Side-Chain Variants of a Helical Minibinder Against an Orphan Protein

The target was an orphan protein, and the chain shown may represent just one of its domains.

Target sequence: MKSPIKRILTLALVSFLTACSTQITLDDVLPQQKLDRTVYLRGDFTLWDAEPQYQFTQVARSLYQAEVKFSMPGKVYEFKIADADFSEGYNCGYSDTQPAGQSLTLGQAVTADCNTIYNYFSYTPAIKGTYIVSIDYSNYDKPQVTITKK

The binder was an 84-residue minibinder with two helices joined by a loop.

Starting design: QLEQLRRQLQELFRQHYALVPEYQELKRQNAELKAAGGPGQFAEEIAELERQMAEIEAEHKQMGQQMDELDAQIEELERQLAQQ

This is the structural model for those sequences.
């Protein structure tokens, strides 16, 4: 009189655990994609120098982020994403083929040119606060840069 | 009191960011001398440019700290006014 209902409940619990296990994706088992050097948010607020405070950290397989406080609404802040030496491949700004990408808009990704000596990004905050600059290297030839508010 | 602190922050902010083009010009001149000369050829000129660059670096850091202090004072006063 007890076997069919208890067995069904037991199978449901096993199915729940199996469903959690089957959500493992290929990305969960692949090695994280790491840059071979430290990359910084470098801009007028750092005298364009590489400072440890503005180091990008890896937050997902191909996604790196740096935080910055912008205290003056209406100021045009100017910056690049670069390593300590502005090395080729690690000297990122807007693309000459997409010059509208110089002026970043919240939440709107733009393709970076990571081999530009002179191009930089700009952002004009409407609200003071902490912002996150993200660069997504899923396609190394077309890194995607976004700014969001924390 | 709040308006005075906001004006002080804006002026300090202007002065802080005015250092950027000055620093970049010194850095450009330093790089040109290093590229143009042989070992030691412009050593005194390079040392003076690097001294000026270090002075700006220190001033920029100090102003950044002062800006953070002013911003914190402004945020506290704004919070107090919002409780009225």
């Amino acid at each position: 009189m007890k076997s069919p209902i208890k067995r069904i409940l037991t199978l449901a619990l096993v199915s729940f655990l199996t469903a959690c296990s089957t959500q493992i994706t290929l990305d969960d088992v692949l090695p994280q994609q790491k840059l071979d050097r430290t990359v910084y948010l470098r801009g007028d607020f750092t005298l364009w120098d590489a400072e440890p405070q503005y180091q990008f950290t890896q937050v997902a397989r191909s996604l790196y982020q740096a935080e910055v406080k912008f205290s003056m609404p209406g100021k045009v802040y100017e910056f690049k994403i670069a390593d300590a030496d502005f090395s080729e491949g690690y000297n990122c700004g807007y693309s000459d083929t997409q010059p509208a990408g110089q002026s970043l808009t919240l939440g709107q990704a733009v393709t970076a040119d990571c081999n530009t000596i002179y191009n930089y990004f700009s952002y004009t905050p409407a609200i003071k606060g902490t912002y996150i600059v993200s660069i997504d290297y899923s396609n190394y030839d077309k890194p995607q840069v976004t700014i969001t508010k924390k | 009191q709040l308006e005075q602190l906001r004006r002080q922050l804006q002026e300090l902010f202007r002065q802080h960011y005015a250092l950027v083009p000055e620093y970049q010009e010194l850095k450009r001149q330093n790089a040109e001398l290093k590229a143009a000369g042989g070992p030691g050829q412009f050593a005194e000129e390079i040392a003076e440019l690097e001294r000026q660059m270090a002075e700006i670096e220190a001033e920029h850091k100090q102003m950044g700290q002062q800006m953070d202090e002013l911003d914190a004072q402004i945020e506290e006063l704004e919070r107090q006014l919002a409780q009225q």

The site on the target comprised strand residues R42, K69 and Y77, together with loop residues D44 through D49, E51, S71, M72, K75 and K128. All structures and outcomes here were computed, so experiments might show different effects on binding. Each round compared one mutant with the reference, the best design up to that point.

1. The first mutation was D71N, in helix 2. The model could not place the starting design on the target with confidence, so the contacts of D71 were unknown. The variant ranked worse and was dropped. Its placement was also uncertain; losing a negative charge may have mattered, but there were no reliable contacts to show why.

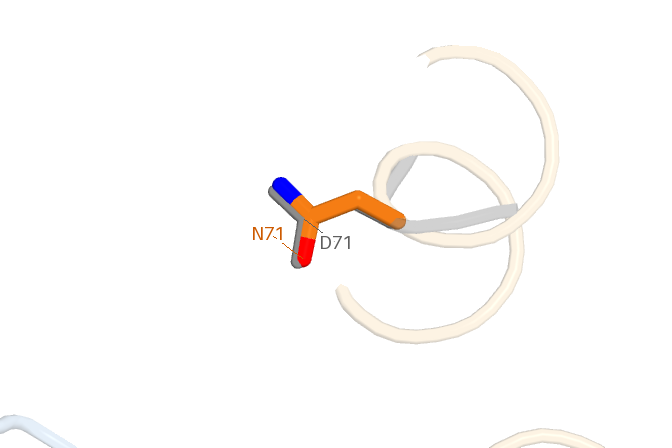
D71N, with the old side chain in gray and the new in orange; target residues, blue in the close-ups, were too distant to draw here. Here and below, any dashes link polar atoms that lie close in one sampled model; some don't hold up in repeat predictions, and the text doesn't count them.

2. E75D shortened an acidic side chain in helix 2, again with no dependable contacts for the old residue. By the model, this variant was more likely to bind, and it became the reference. D75 formed a salt bridge with target K128. The shorter, less flexible side chain may have held its carboxylate where the lysine could readily pair with it.

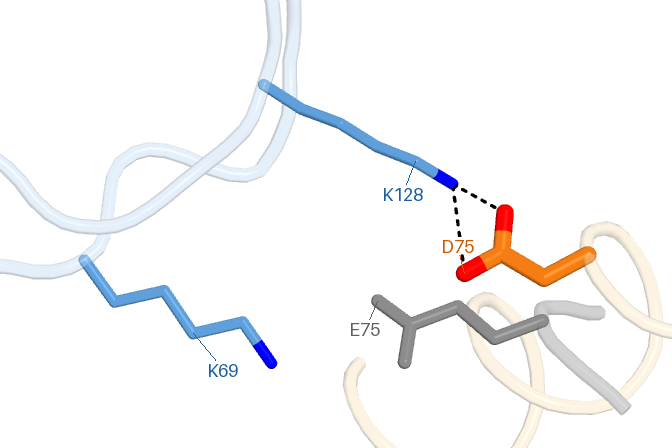
E75D beside target K69 and K128.

3. In helix 1, L9F replaced a leucine that rested against target M72. The variant ranked far better, and F9 was carried forward with D75. The phenylalanine lay against the same methionine. With the partner unchanged, the likely gain was in fit, since an aromatic ring offers a broad face to methionine's polarizable, sulfur-containing side chain.

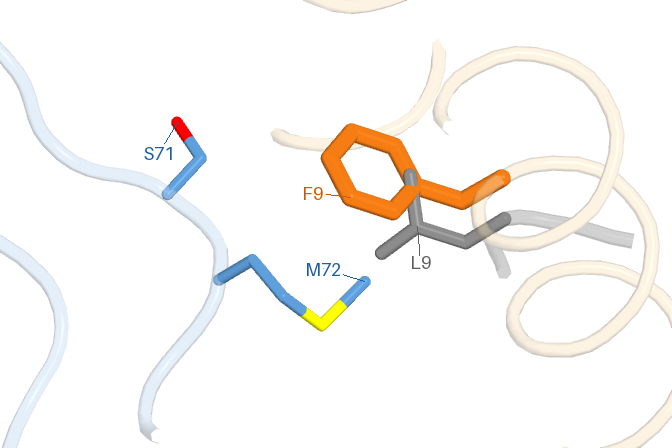
L9F with target S71 and M72.

4. E57K reversed the charge of a helix 2 glutamate that sat near another acid, target D49. The design ranked better and took over as the reference. K57 formed salt bridges with target D49 and E51 and leaned on L47, although binder H60 lost a hydrogen bond to the backbone of target F45. Turning repulsion into attraction probably outweighed that loss.

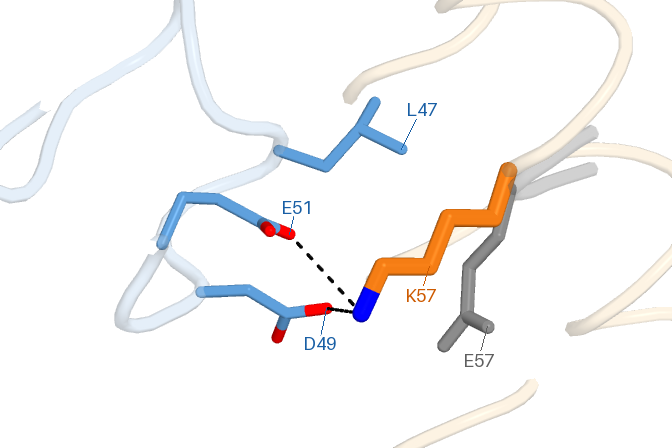
E57K among target L47, D49 and E51.

5. K27E reversed a charge in helix 1, where the lysine made a salt bridge with target D49 but also lay near the positive R42. The model judged the variant less likely to bind, so K27 stayed. E27 found no lasting partner. Binder Y23 lost its contacts with target D49, and binder Q24 its hydrogen bond to the target L47 backbone, while binder V20 and H60 gained some packing. Pairing with D49 apparently mattered more than relieving the repulsion from R42.

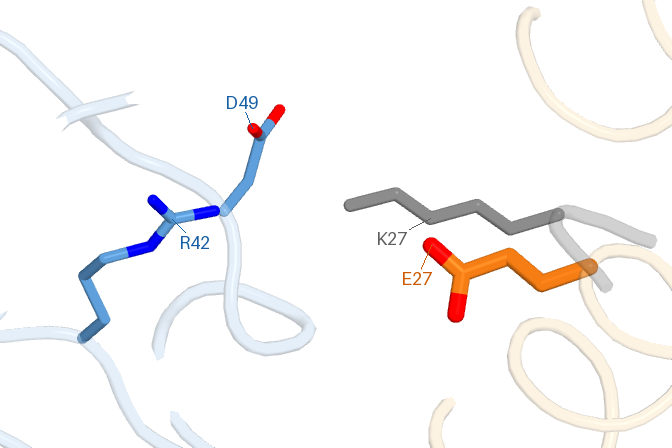
K27E shown with target R42 and D49.

6. Y17I put a smaller, branched side chain in place of a helix 1 tyrosine that lay across target D44, F45 and K75. It ranked worse and was not kept. I17 only grazed K75, and binder H60 lost contact with target T46, though binder V20 gained contact with target L47. Isoleucine probably could not span the surface that the ring had covered.

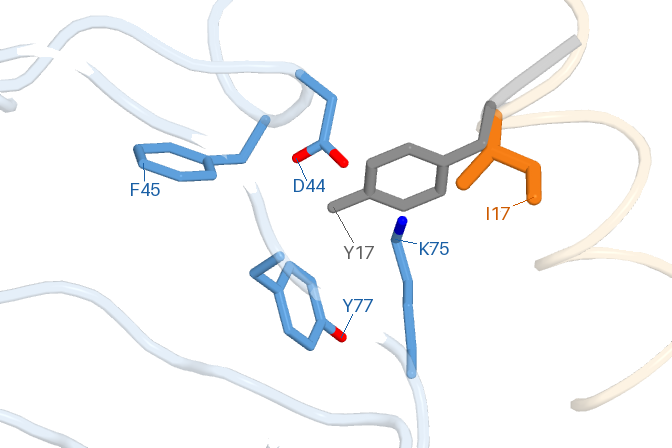
Y17I with target D44, F45, K75 and Y77.

7. Q10Y introduced a ring in helix 1, where glutamine had just brushed target M72. The ranking was essentially unchanged, and the reference stood. Y10 settled against M72, while binder V20 gained contact with target L47 and binder H60 lost it with target T46. Extra packing may have added little because binder F9 and F13 already engaged the methionine.

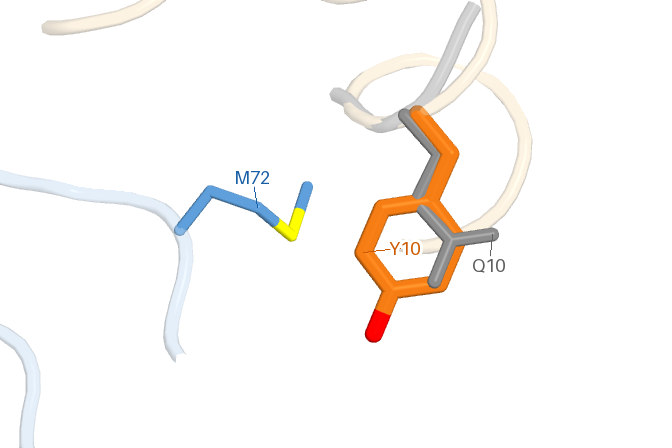
Q10Y next to target M72.

8. F13G removed a helix 1 ring that contacted target M72, K75 and Y77. By the model, the variant was about as likely to bind as the reference, which was retained. G13 scarcely reached M72, but binder Y17, V20 and H60 picked up contacts with target M72, L47 and F45, respectively. This repacking may have offset both the missing ring and glycine's tendency to destabilize helices.

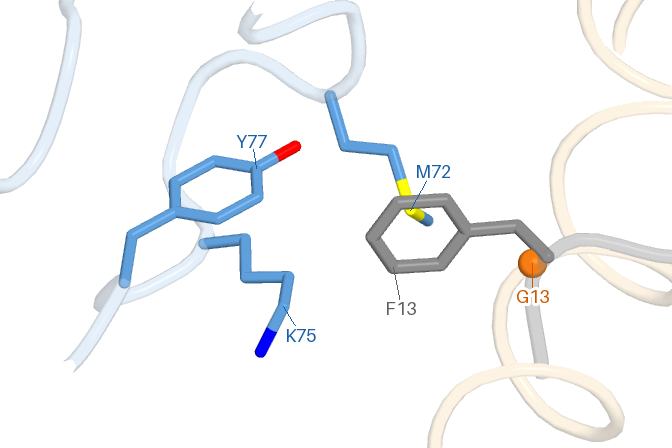
F13G facing target M72, K75 and Y77.

9. F9L returned leucine to the helix 1 position where phenylalanine now touched both S71 and M72 of the target. The variant ranked far worse, and F9 was kept. L9 still met M72 but not S71, and added packing by binder V20 and H60 did not compensate. In agreement with round 3, the ring seemed to fit this loop much better than leucine.

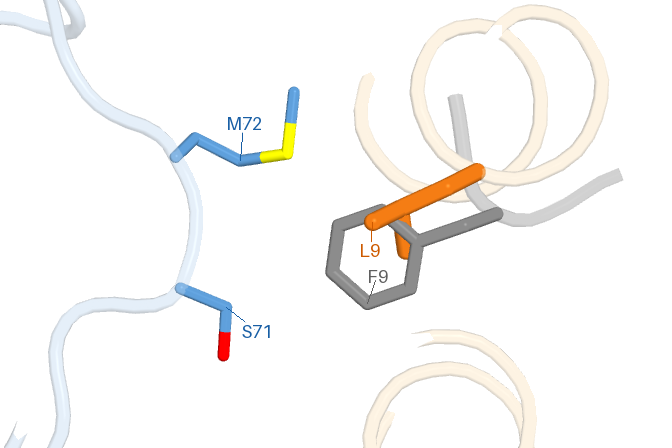
F9L beside target S71 and M72.

10. F9A cut the same ring, which lay on target S71 and M72, back to a methyl group. This design ranked worse and was set aside. A9 made no consistent contact, so lost packing was the likely cause. The penalty was smaller than with leucine, a difference the contacts did not explain.

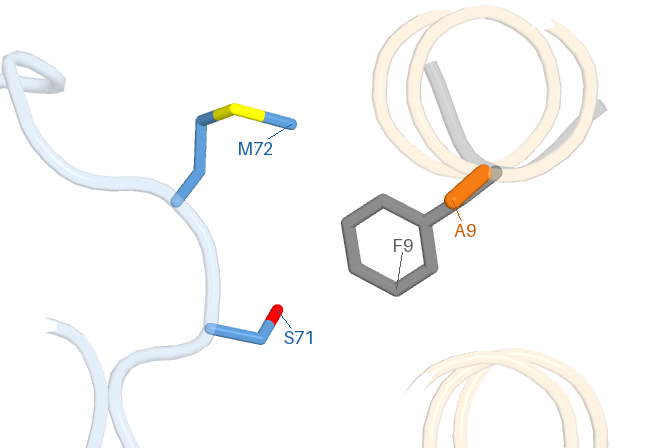
F9A with target S71 and M72.

11. D68E lengthened a helix 2 aspartate that formed a salt bridge with target K69. The two designs ranked about level, so D68 remained. E68 had no persistent target contact, and binder V20 gained contact with target L47. The bridge appeared dispensable, perhaps because the negative charge was preserved and binder D71 also paired with K69.

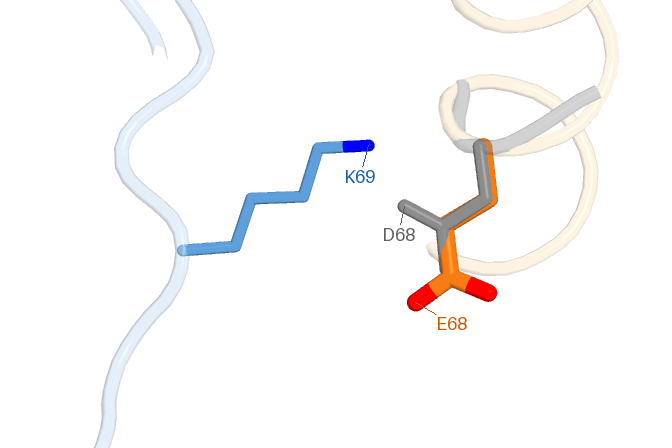
D68E near target K69.

12. Q41E added a negative charge to the binder's connecting loop, where glutamine had no regular contact with the target. The predicted likelihood of binding hardly moved, and the mutation was not adopted. E41 likewise found no partner, presumably because it lay too far from the interface.

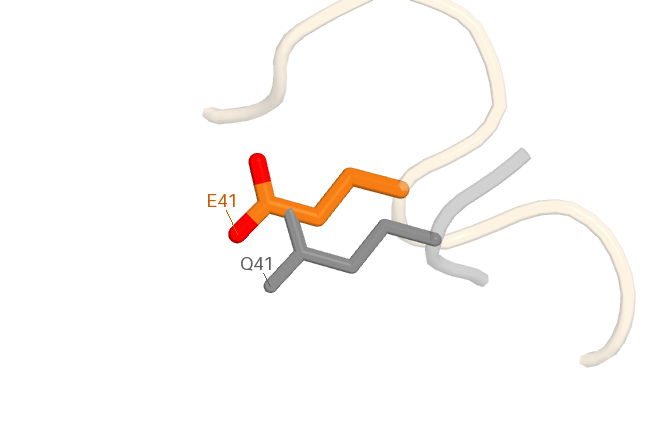
Q41E, with no target residue near enough to draw.

13. In helix 2, I74Y enlarged a residue that only skimmed target K128. The variant ranked much like the reference and did not replace it. Y74 made the same marginal contact, suggesting that extra bulk at this edge of the interface had little to rest on.

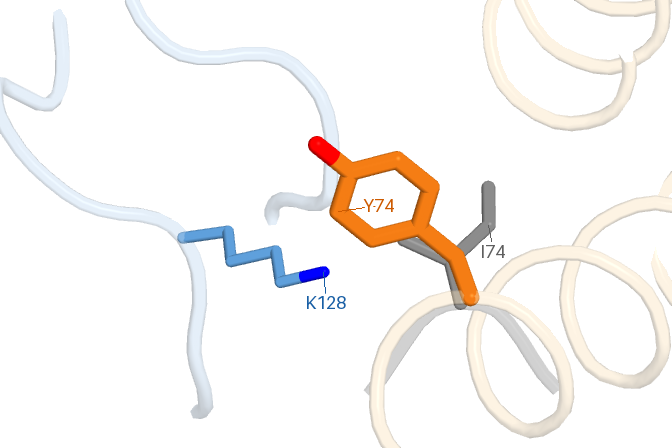
I74Y alongside target K128.

14. F9R exchanged the helix 1 ring on target S71 and M72 for a long, charged side chain. The model found the variant far less likely to bind, and it was rejected. R9 made only glancing contact with those residues. Binder D71 also lost its salt bridges to target K69 and K128, and binder H60 its contact with target T46. A poor local fit may thus have shifted the other helix too.

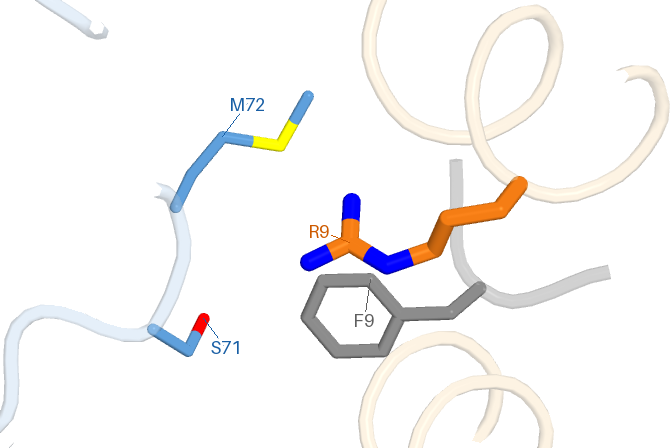
F9R shown with target S71 and M72.

15. Q24M replaced a helix 1 glutamine that hydrogen-bonded to the backbone of target L47 and lay against W48. There was no appreciable change in rank, and Q24 was retained. M24 kept the W48 contact without the hydrogen bond, while binder H60 lost contact with target T46. Either the bond contributed little, or methionine's nonpolar packing made up for it.

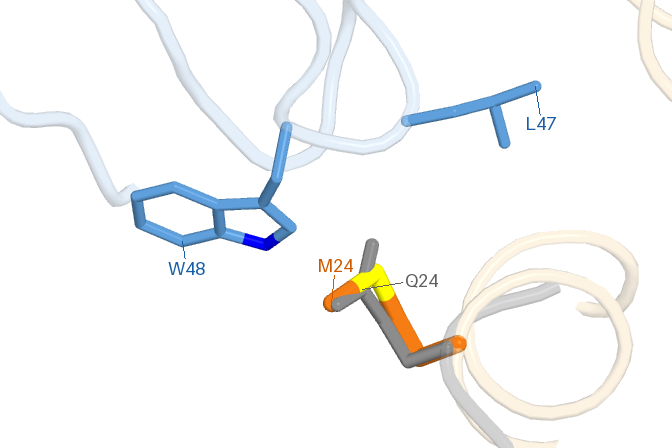
Q24M with target L47 and W48.

16. D68R reversed the charge of the helix 2 aspartate paired with target K69. It ranked far worse, leaving the reference in place. R68 held no stable contact. Because glutamate had lost the same bridge without penalty, the likelier cause was the arrival of a bulky positive group near the target's lysine.

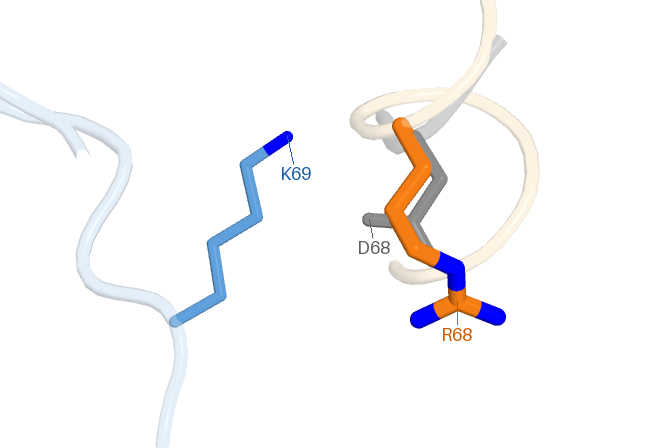
D68R beside target K69.

17. Y17W enlarged the helix 1 ring that covered target D44, F45 and K75. By the model, binding was less likely, and tyrosine stayed. W17 kept D44 and K75 but missed F45, and binder V20 and H60 changed contacts as in round 6. Both replacements at position 17 lost F45, suggesting that tyrosine's particular shape mattered more than hydrophobicity or size alone.

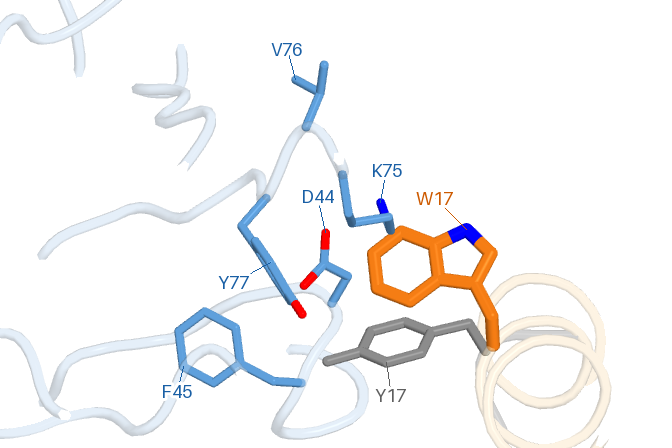
Y17W with target D44, F45, K75, V76 and Y77.

18. Y23M replaced a helix 1 tyrosine that rested on target L47 and D49 and hydrogen-bonded to the latter. The variant ranked about the same and was not carried forward. M23 touched only L47. Binder K27 took over from Q24 in hydrogen bonding to the target L47 backbone and no longer sat close to target R42, while binder K57 lost its L47 contact. These gains and losses may have cancelled.

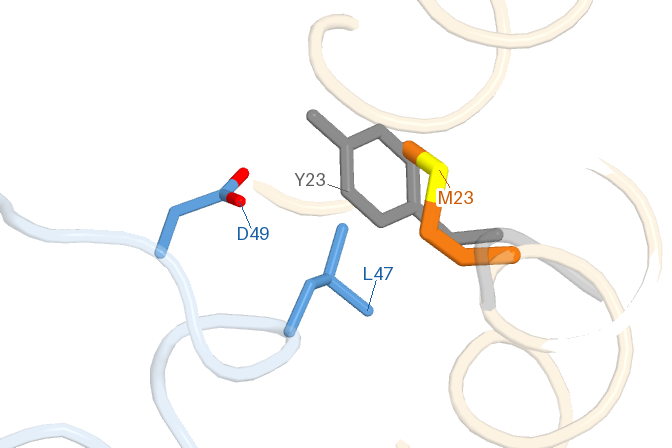
Y23M next to target L47 and D49.

19. F13Q put a polar amide in place of the helix 1 ring that met target M72, K75 and Y77. The design ranked far worse, so F13 remained. Q13 kept only the M72 contact. Loss of the ring could not be the whole explanation, since glycine had been tolerated. Glutamine may have partly buried its amide without a hydrogen-bonding partner, or obstructed some of the repacking that glycine allowed.

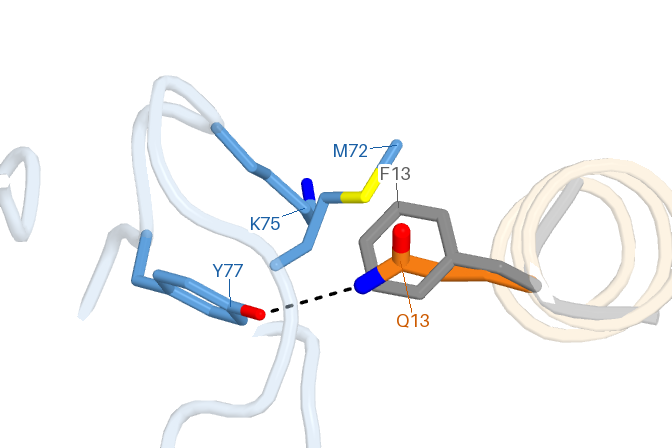
F13Q with target M72, K75 and Y77.

The best design overall was L9F/E57K/E75D, the reference from round 4 onward. It ranked far better than the start, and its interface was predicted with confidence.

Final design: QLEQLRRQFQELFRQHYALVPEYQELKRQNAELKAAGGPGQFAEEIAELERQMAEIKAEHKQMGQQMDELDAQIDELERQLAQQ

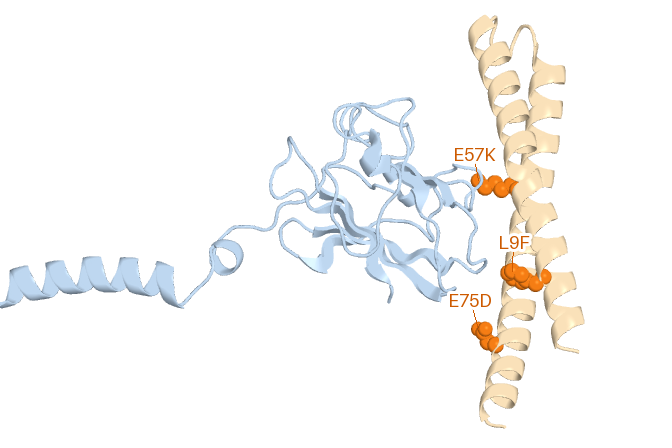
The final complex, with the target in pale blue, the binder in pale orange and the L9F/E57K/E75D side chains as orange spheres.

Against this target, the predictions favored aromatic packing along binder helix 1. Phenylalanine at position 9, against target S71 and M72, outranked leucine, alanine and arginine. Tyrosine at 17, across target D44, F45 and K75, outranked isoleucine and tryptophan. Binder F13 covered target M72, K75 and Y77, and could give way to glycine but not glutamine.

The predictions also favored complementary charges: binder lysines at 27 and 57 facing the target's acidic loop around D49, and binder acids at 68, 71 and 75 facing target K69 and K128. Either acid served at 68, whereas aspartate was preferred to glutamate at 75 and, on the less certain evidence of round 1, to asparagine at 71.

Binder V20, Y23, Q24 and H60 completed the interface along the target loop from D44 to D49, with methionine tolerated at 23 or 24. Tyrosine at 10 or 74 and an acid at 41 brought no predicted benefit. By the model, the changes to avoid were replacing the rings at 9 and 17, placing a polar amide at 13, and introducing a charge that matched its neighbor on the target, such as an acid at 27 or 57 or arginine at 68.